The target is a regulatory protein from Actinomycetota.

Target sequence: MVEADVHKVRTFIRKEAVVRLPINTQNMQFIVATLPEAVIDFESKQPRIDSDGQPISAVGLIALGADGAEILSVKVAGQPKGLTQGSLVKVTGLLATTWQMGDRHGVSFRAEGIEPLNPPRTASAA

Starting nanobody, numbered sequentially along the chain: QVQLVESGGGLVQPGGSLRLSCAASGSIASINLRGWYRQAPGKQRELVAHIINNGLTIYADSVKGRFTISRDNAKNTVYLQMNSLKPEDTAVYYCNEFGIRFRGRSPGDADSTNSWGQGTQVTVSS

The two are predicted to dock like this:
């Protein structure tokens, strides 16, 4: 019992660690680098869906801050409309999530919303 | 890597004008933004103005209406026209270019570069 239970706990703990870091965006500007694209599950060939049933899009954004710029791949539920390459957007709820699986690790980004700043009069849906 | 050649700094009285220029050589990126940051003694570096290759401009609130950024594509040169200069504009001005080249596989397969000039002193003093 003890050895087996301890082994299961160690194996489970070593599989992944997730740290969620909200990003303060008040002194940042965001510029569209790539247009929204649906995230497709490679195995099923179906759109990935969040827990609320919305498809997930990935958007490339340039984050311009006090010390220069970085490019981010940001996931968002739904399909943001009205984005054009090189245009400014407002990003709400930007979250960085660290992950680890074995010897691999990284950071993923998601946002609650990505919206055009000063959208066109006819809006992306029109 | 992009090489940046800066010019145009100097000493000027309050109310005066200066024009900074920043010429670049190197690879053409799919998206680039070029402009200036500035740093006064004892202060953090701050964004001044940037222009995206599609013509969109970004200004710090402290310089809006007084500074104008423009681009001459034939000379691959960006200009910062600084009018109505104030003592608080005294700083070292650094040209910066951020560029992205897409490898075309996925939104996350972009190479990015940050390039910085050597800095140009602007001094506004009576």
């Amino acid at each position: 019992m003890v050895e087996a239970d301890v082994h299961k706990v160690r194996t489970f703990i070593r599989k992944e660690a997730v740290v969620r870091l909200p990003i303060n965006t008040q002194n940042m500007q965001f510029i569209v680098a790539t247009l929204p694209e649906a995230v497709i599950d490679f195995e099923s060939k179906q759109p990935r869906i969040d827990s609320d049933g919305q498809p997930i899009s990935a958007v490339g954004l340039i984050a311009l801050g006090a010390d220069g710029a970085e490019i981010l791949s940001v996931k968002v539920a739904g399909q943001p409309k009205g984005l054009t390459q090189g245009s400014l957007v407002k990003v709400t709820g930007l979250l960085a999530t660290t992950w680890q699986m074995g010897d691999r690790h990284g950071v993923s980004f998601r946002a609650e919303g990505i919206e055009p700043l000063n959208p066109p009069r006819t809006a992306s849906a029109a | 890597q992009v090489q940046l050649v800066e010019s145009g700094g100097g000493l000027v009285q309050p109310g005066g004008s200066l024009r900074l220029s920043c010429a670049a050589s190197g690879s053409i990126a799919s998206i680039n933004l070029r402009g200036w940051y500035r740093q006064a003694p004892g202060k953090q570096r701050e964004l001044v103005a940037h222009i995206i290759n599609n013509g969109l401009t970004i200004y710090a609130d402290s310089v809006k209406g007084r500074f104008t950024i423009s681009r001459d594509n034939a000379k691959n040169t960006v200009y910062l026209q600084m009018n109505s200069l104030k003592p608080e504009d005294t700083a070292v001005y650094y040209c910066n270019e951020f560029g992205i080249r897409f490898r075309g596989r996925s939104p996350g397969d972009a190479d990015s570069t940050n390039s910085w000039g050597q800095g140009t002193q602007v001094t506004v003093s009576s």

None of these binders has been made or assayed; all structures and effects on binding are computed predictions.

When I52V and N114W are introduced into the starting design, the first parent, the predicted complex is about as tight as before. In CDR2, the shorter Val52 only grazes the target's Ile31, against which Ile52 rested. In CDR3, Trp114 replaces a hydrogen bond to the backbone of target Ala69 with packing against Gly68 and Ala69. Framework contacts also shift, and the gains and losses may cancel. Neither swap is kept.

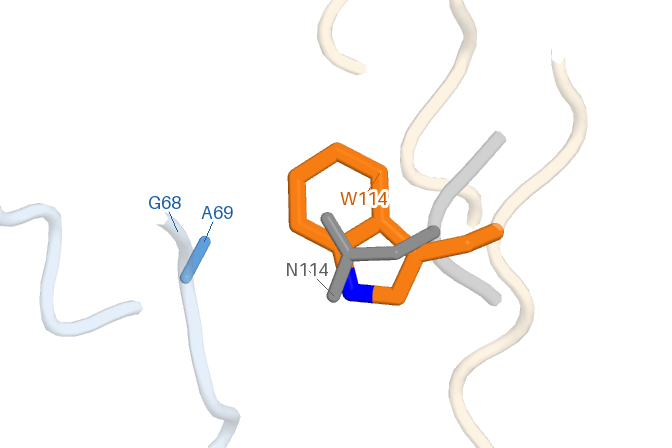
N114W is shown beside target Gly68 and Ala69, with the old side chain in gray, the new one in orange and target residues in blue. In every panel, a dashed line is a polar contact in that particular model; a bond that most other predictions lack is treated as absent in the text.

The I100F variant is predicted to be less able to bind the target. The new CDR3 ring meets the same target residues as the isoleucine, Ile62 and Ile71, but binder Tyr37 loses its packing against Gly68 and binder Ile58 leaves Gln29. The larger side chain may fit only by displacing other parts of the binder.

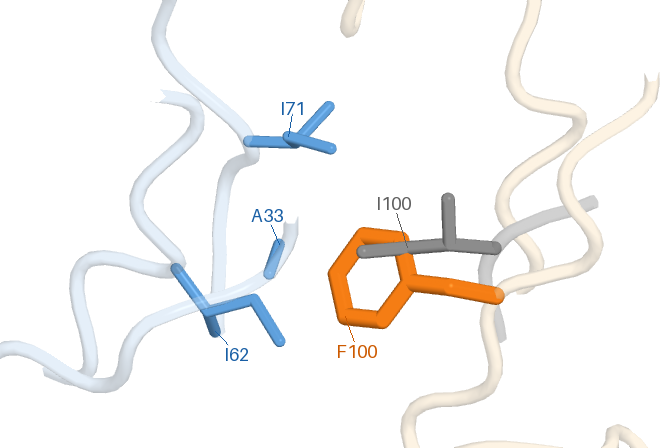
I100F is shown with target Ala33, Ile62 and Ile71.

The computed outcome of L33A for engagement of the target is a large loss. In the parent, Leu33 of CDR1 lies against the target's Ile62 and Leu64, whereas the variant cannot be placed reliably on the target. A methyl group is probably too short to reach this hydrophobic pair and bury it.

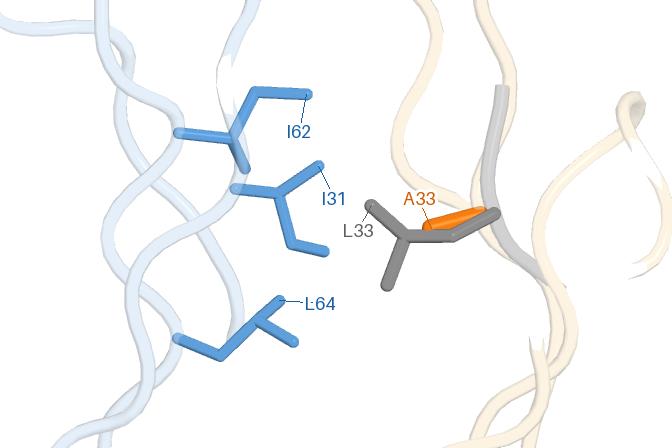
L33A is shown with target Ile31, Ile62 and Leu64.

Together, I58V and F98W are predicted to strongly disfavor complex formation. The parent's Ile58 in CDR2 contacts target Gln29 and Ile31, and its Phe98 in CDR3 covers Ile62, Ala69 and Glu70. No dependable binding mode emerges for the variant. Valine may be too short or tryptophan too bulky, but their effects cannot be separated.

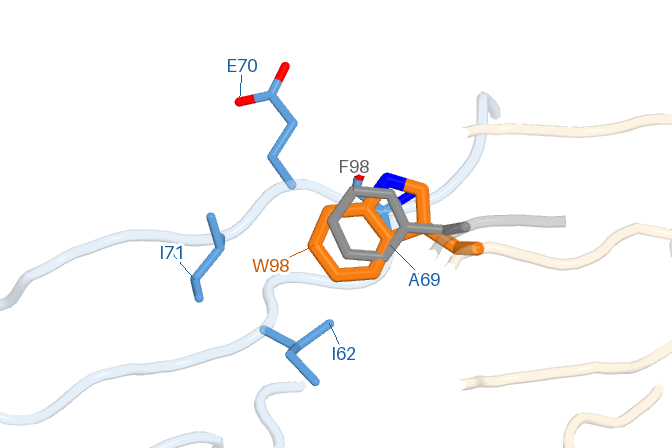
F98W is shown with target Ile62, Ala69, Glu70 and Ile71.

With I58F, the modelled complex is weaker. The ring still touches target Gln29 but gives up the neighboring Ile31. Farther away, binder Tyr37 loses its hydrogen bond to the Gly65 backbone and its contact with Ala66. A branched aliphatic side chain appears to fit this spot better than a flat ring.

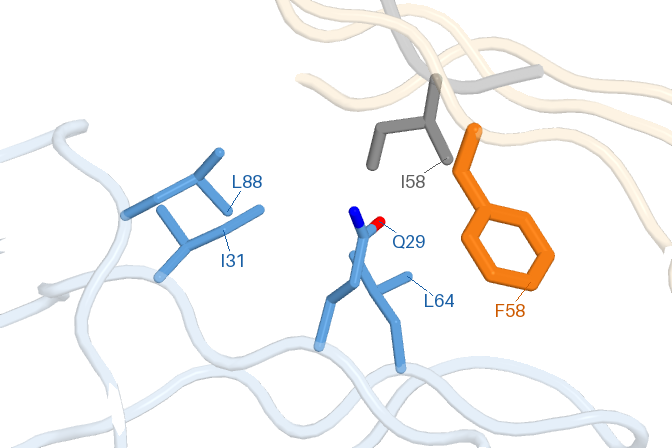
I58F is shown with target Gln29, Ile31, Leu64 and Leu88.

The S112T variant is expected to bind about as well as the parent and is not carried forward. Serine and threonine at this CDR3 position both only brush target Ile71, so the added methyl group probably buries little surface.

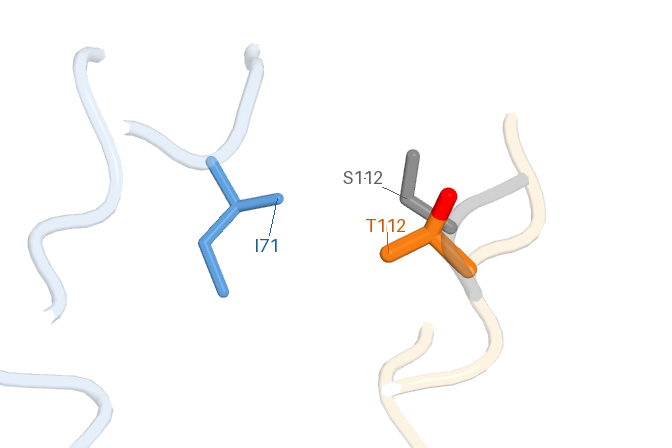
S112T is shown with target Ile71.

For F98D, the predicted result is a large loss of target engagement. The ring that covered target Ile62, Ala69 and Glu70 becomes a short carboxylate, and the model no longer settles on a binding mode. Aspartate would be costly to bury against nonpolar surface and might also be repelled by Glu70.

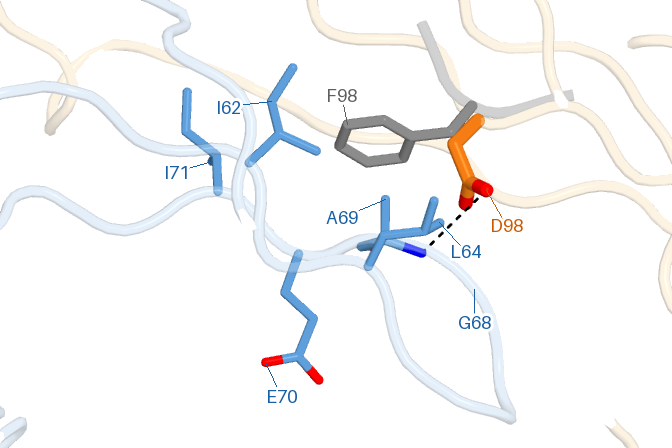
F98D is shown with target Ile62, Leu64 and Gly68 through Ile71.

Combining I31T and L33A likely disfavors complex formation to a large degree. The binder's Ile31 in CDR1 normally rests against target Ala33 and Gln85, and its Leu33 against Ile62 and Leu64. With both reduced in size, the variant's placement is uncertain. L33A has a similar effect alone, so this result says little about threonine at position 31.

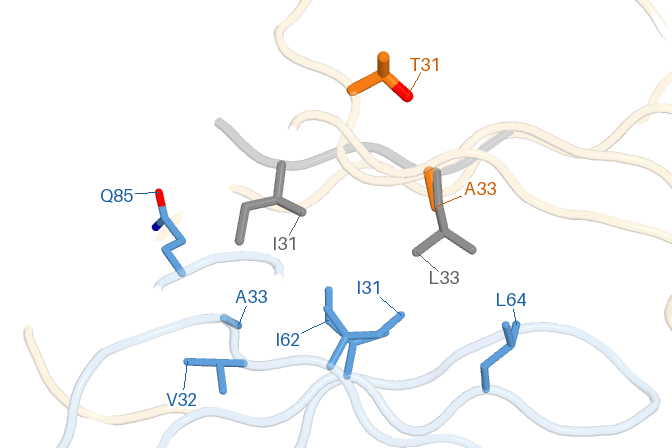
I31T and L33A are laid onto the parent's pose, near target Ile31, Ala33, Ile62, Leu64 and Gln85.

When L56F is introduced, predicted binding is essentially unchanged. Leu56 in CDR2 touches Ser87 and Leu88 in a target loop, while phenylalanine retains only Ser87. The position seems to have room for a ring without benefiting from one, and leucine is retained.

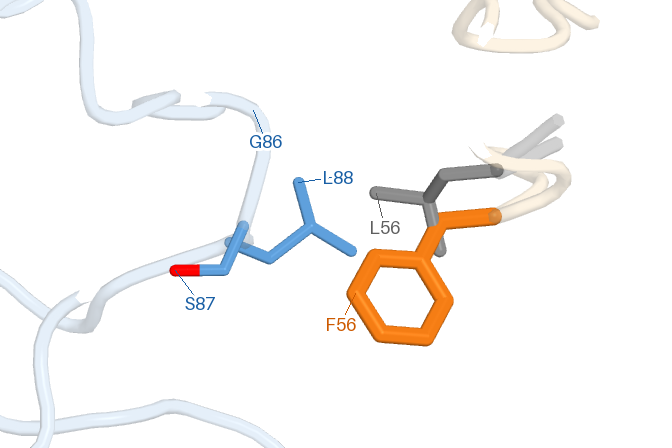
L56F is shown with target Gly86, Ser87 and Leu88.

The F98E variant is predicted to be far less able to bind the target. As with aspartate, no trustworthy arrangement of the complex is found. Glutamate's extra methylene does not make up for the ring over target Ile62, Ala69 and Glu70, which suggests that the site needs nonpolar bulk and tolerates a negative charge poorly.

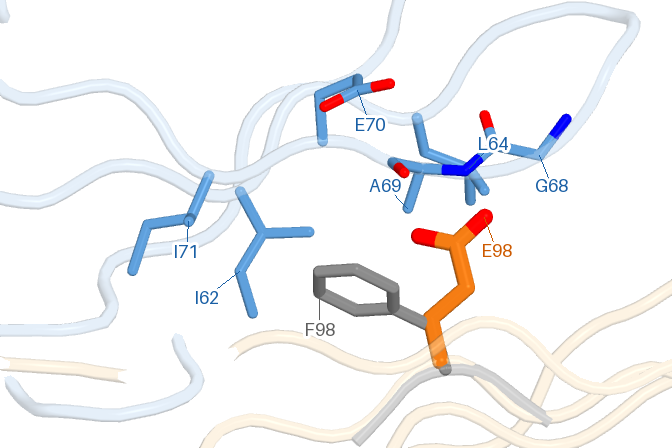
F98E is laid onto the parent's pose, near target Ile62, Leu64 and Gly68 through Ile71.

The modelled effect of L33E on engagement is a large loss, and the binder's position on the target becomes ill defined. Glutamate is close to leucine in size, but it would bring a carboxylate against target Ile62 and Leu64, which offer no compensating charge. Taken with L33A, this suggests that the position needs both reach and hydrophobicity.

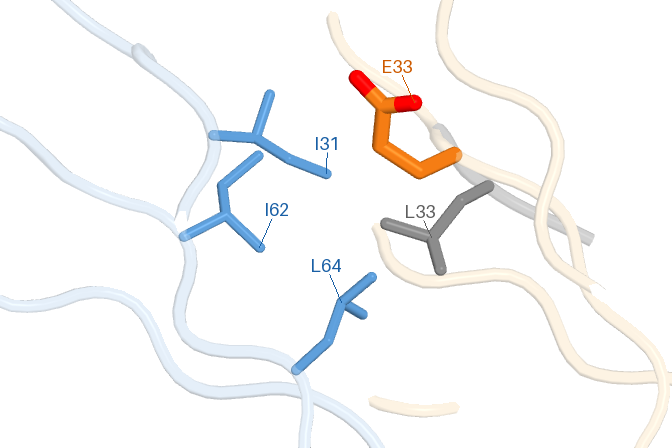
L33E is shown with target Ile31, Ile62 and Leu64.

L33F likely disfavors complex formation, though less severely than alanine or glutamate. The ring keeps target Ile62 but trades Leu64 for the target's Ile31. Meanwhile, the binder's own Ile31 loses Ala33 and Gln85, and its framework Leu47 loses Leu64. Hydrophobicity apparently preserves a defined complex, while the larger shape unsettles neighboring contacts.

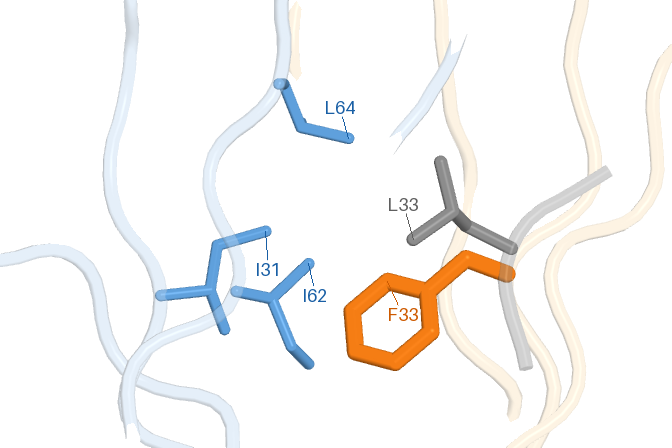
L33F is shown with target Ile31, Ile62 and Leu64.

When I31R and N114R are introduced together, the predicted complex is much weaker and has no well-defined geometry. One swap replaces the binder's nonpolar contact with target Ala33 and Gln85, and the other removes the asparagine that bonds to the Ala69 backbone. Long, charged side chains may be hard to accommodate at either site, but neither swap is examined alone.

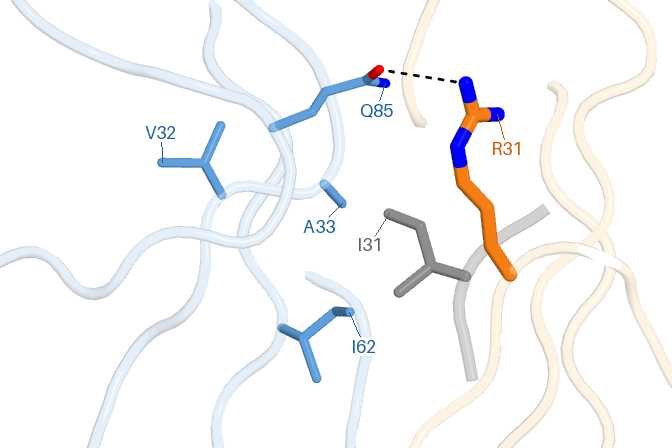
I31R is shown with target Val32, Ala33, Ile62 and Gln85.

The I100V variant is computed to be about as able to bind as the parent. Valine still reaches target Ile62 and Ile71, and the other contacts hold. This patch seems to accept a smaller aliphatic residue more readily than the ring of I100F, but with no gain the swap is dropped.

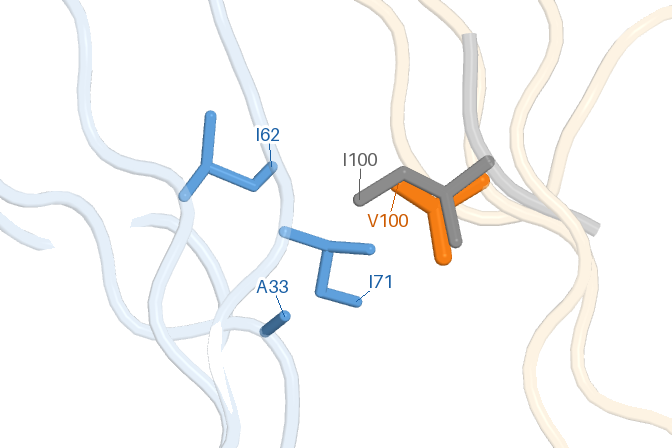
I100V is shown with target Ala33, Ile62 and Ile71.

The predicted outcome of I31Y with N114F is a large loss of engagement. Binder Tyr31 keeps target Gln85 but loses Ala33, and Phe114 lies against Gly68 and Ala69 without asparagine's hydrogen bond. Binder Tyr37 also loses its bond to Gly65 and its packing on Gly68, and Ile58 leaves Gln29. Because tryptophan at 114 is tolerated alongside I52V, Tyr31 is the likelier cause, although the pairing leaves this open.

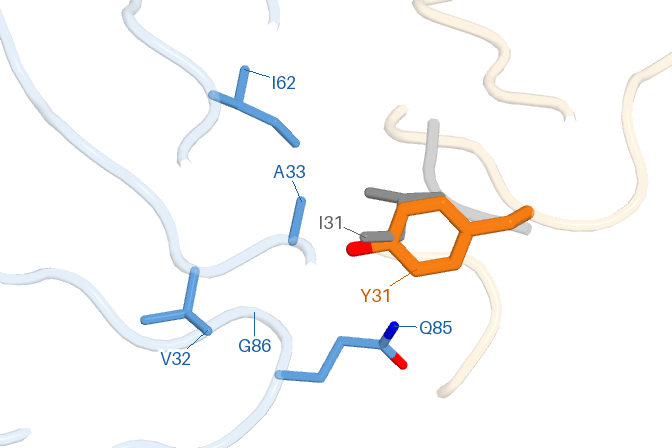
I31Y is shown with target Val32, Ala33, Ile62, Gln85 and Gly86.

L33F combined with F98P is expected to strongly disfavor complex formation. Both swaps alter binder residues that cover target Ile62, and the variant cannot be positioned with confidence. The loss exceeds that of L33F alone, suggesting that proline adds to the damage, perhaps by removing the ring and constraining the backbone at the base of CDR3.

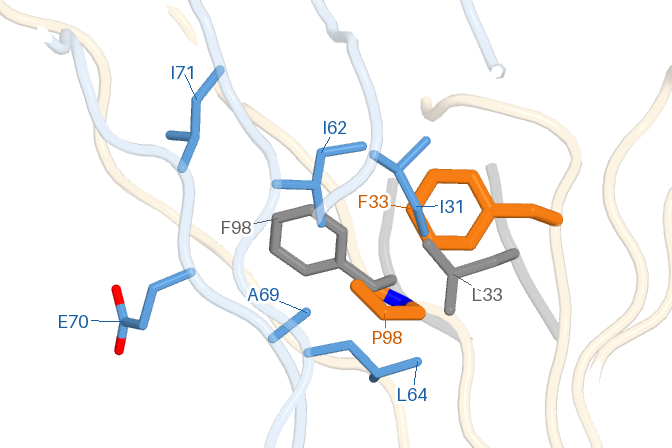
L33F and F98P are laid onto the parent's pose, near target Ile31, Ile62, Leu64 and Ala69 through Ile71.

When I100L and P107V are introduced into CDR3, the predicted complex is tighter. Leu100 maintains the contacts with target Ile62 and Ile71. Whereas Pro107 only skims target Thr34, Val107 sits against Ile71 and Ser73, and the binder's Ile31 now also reaches Ile62. Fuller nonpolar coverage of these strands plausibly explains the gain, though it cannot be assigned to either swap alone. This variant becomes the parent.

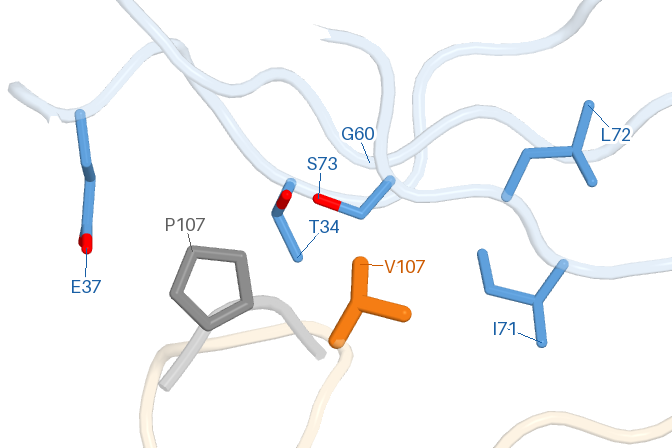
P107V is shown with target Thr34, Glu37, Gly60, Ile71, Leu72 and Ser73.

Adding G99R is predicted to leave the binder better able to bind the target, and the swap is kept. Neither glycine nor arginine at this CDR3 position touches the target consistently, so direct contacts do not explain the result. Replacing glycine might steady the loop between Phe98 and Leu100, or the positive charge might complement nearby acidic target residues, but both explanations are speculative.

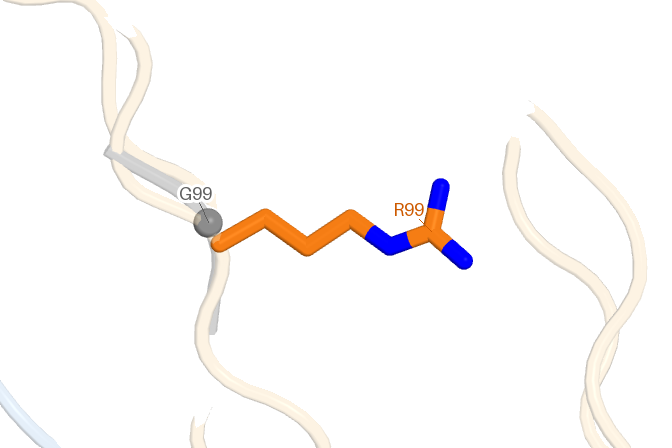
G99R is shown with no target residue close enough to be drawn.

The best design overall carries G99R, I100L and P107V. It is predicted to bind far better than the starting nanobody, and its interface is modelled with confidence.

Final sequence: QVQLVESGGGLVQPGGSLRLSCAASGSIASINLRGWYRQAPGKQRELVAHIINNGLTIYADSVKGRFTISRDNAKNTVYLQMNSLKPEDTAVYYCNEFRLRFRGRSVGDADSTNSWGQGTQVTVSS

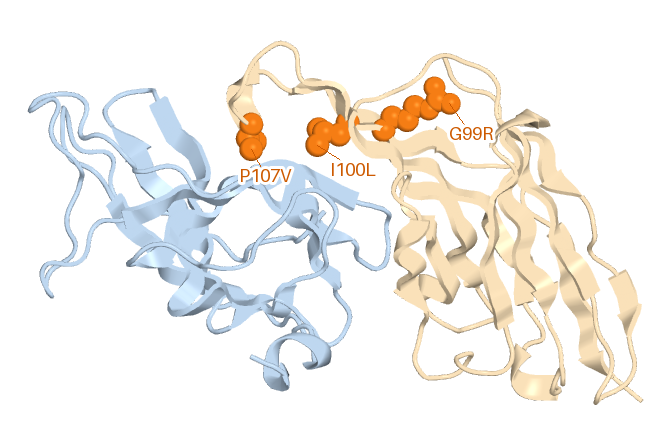
The whole final complex is shown with the target in pale blue, the binder in pale orange and the side chains that differ from the start as orange spheres.

The predictions favor a binder that covers the target's hydrophobic strand residues Ile62, Leu64 and Ile71 with closely fitting nonpolar side chains. Binder Leu33 and Phe98 appear central, with leucine over Ile62 and Leu64 and the aromatic ring over Ile62, Ala69 and Glu70. Position 100 suits an aliphatic residue, and leucine there with Val107 extends coverage to target Ser73. Arginine is favored over glycine at 99, despite having no steady contact.

Around this core, the modelled interface uses binder Ile31 and Phe102 against target Ala33, Ile52 and Ile58 against the target's Ile31, and Leu47 and His50 against Leu64. Its hydrogen bonds go to the target backbone, from Tyr37 to Gly65 and Gly68, from Asn54 to Gly86, and from Asn114 to Ala69. Binder positions 56 and 112 tolerate the swaps tried, as do 52 and 114 when changed together to valine and tryptophan.

The predictions argue against acidic residues at binder positions 33 and 98, against shortening Leu33 to alanine, and against phenylalanine at 33, 58 or 100. Every variant that replaces binder Ile31 also fares poorly, although always with a second swap. On this surface, they favor side chains that match the available space over those that simply add hydrophobic bulk.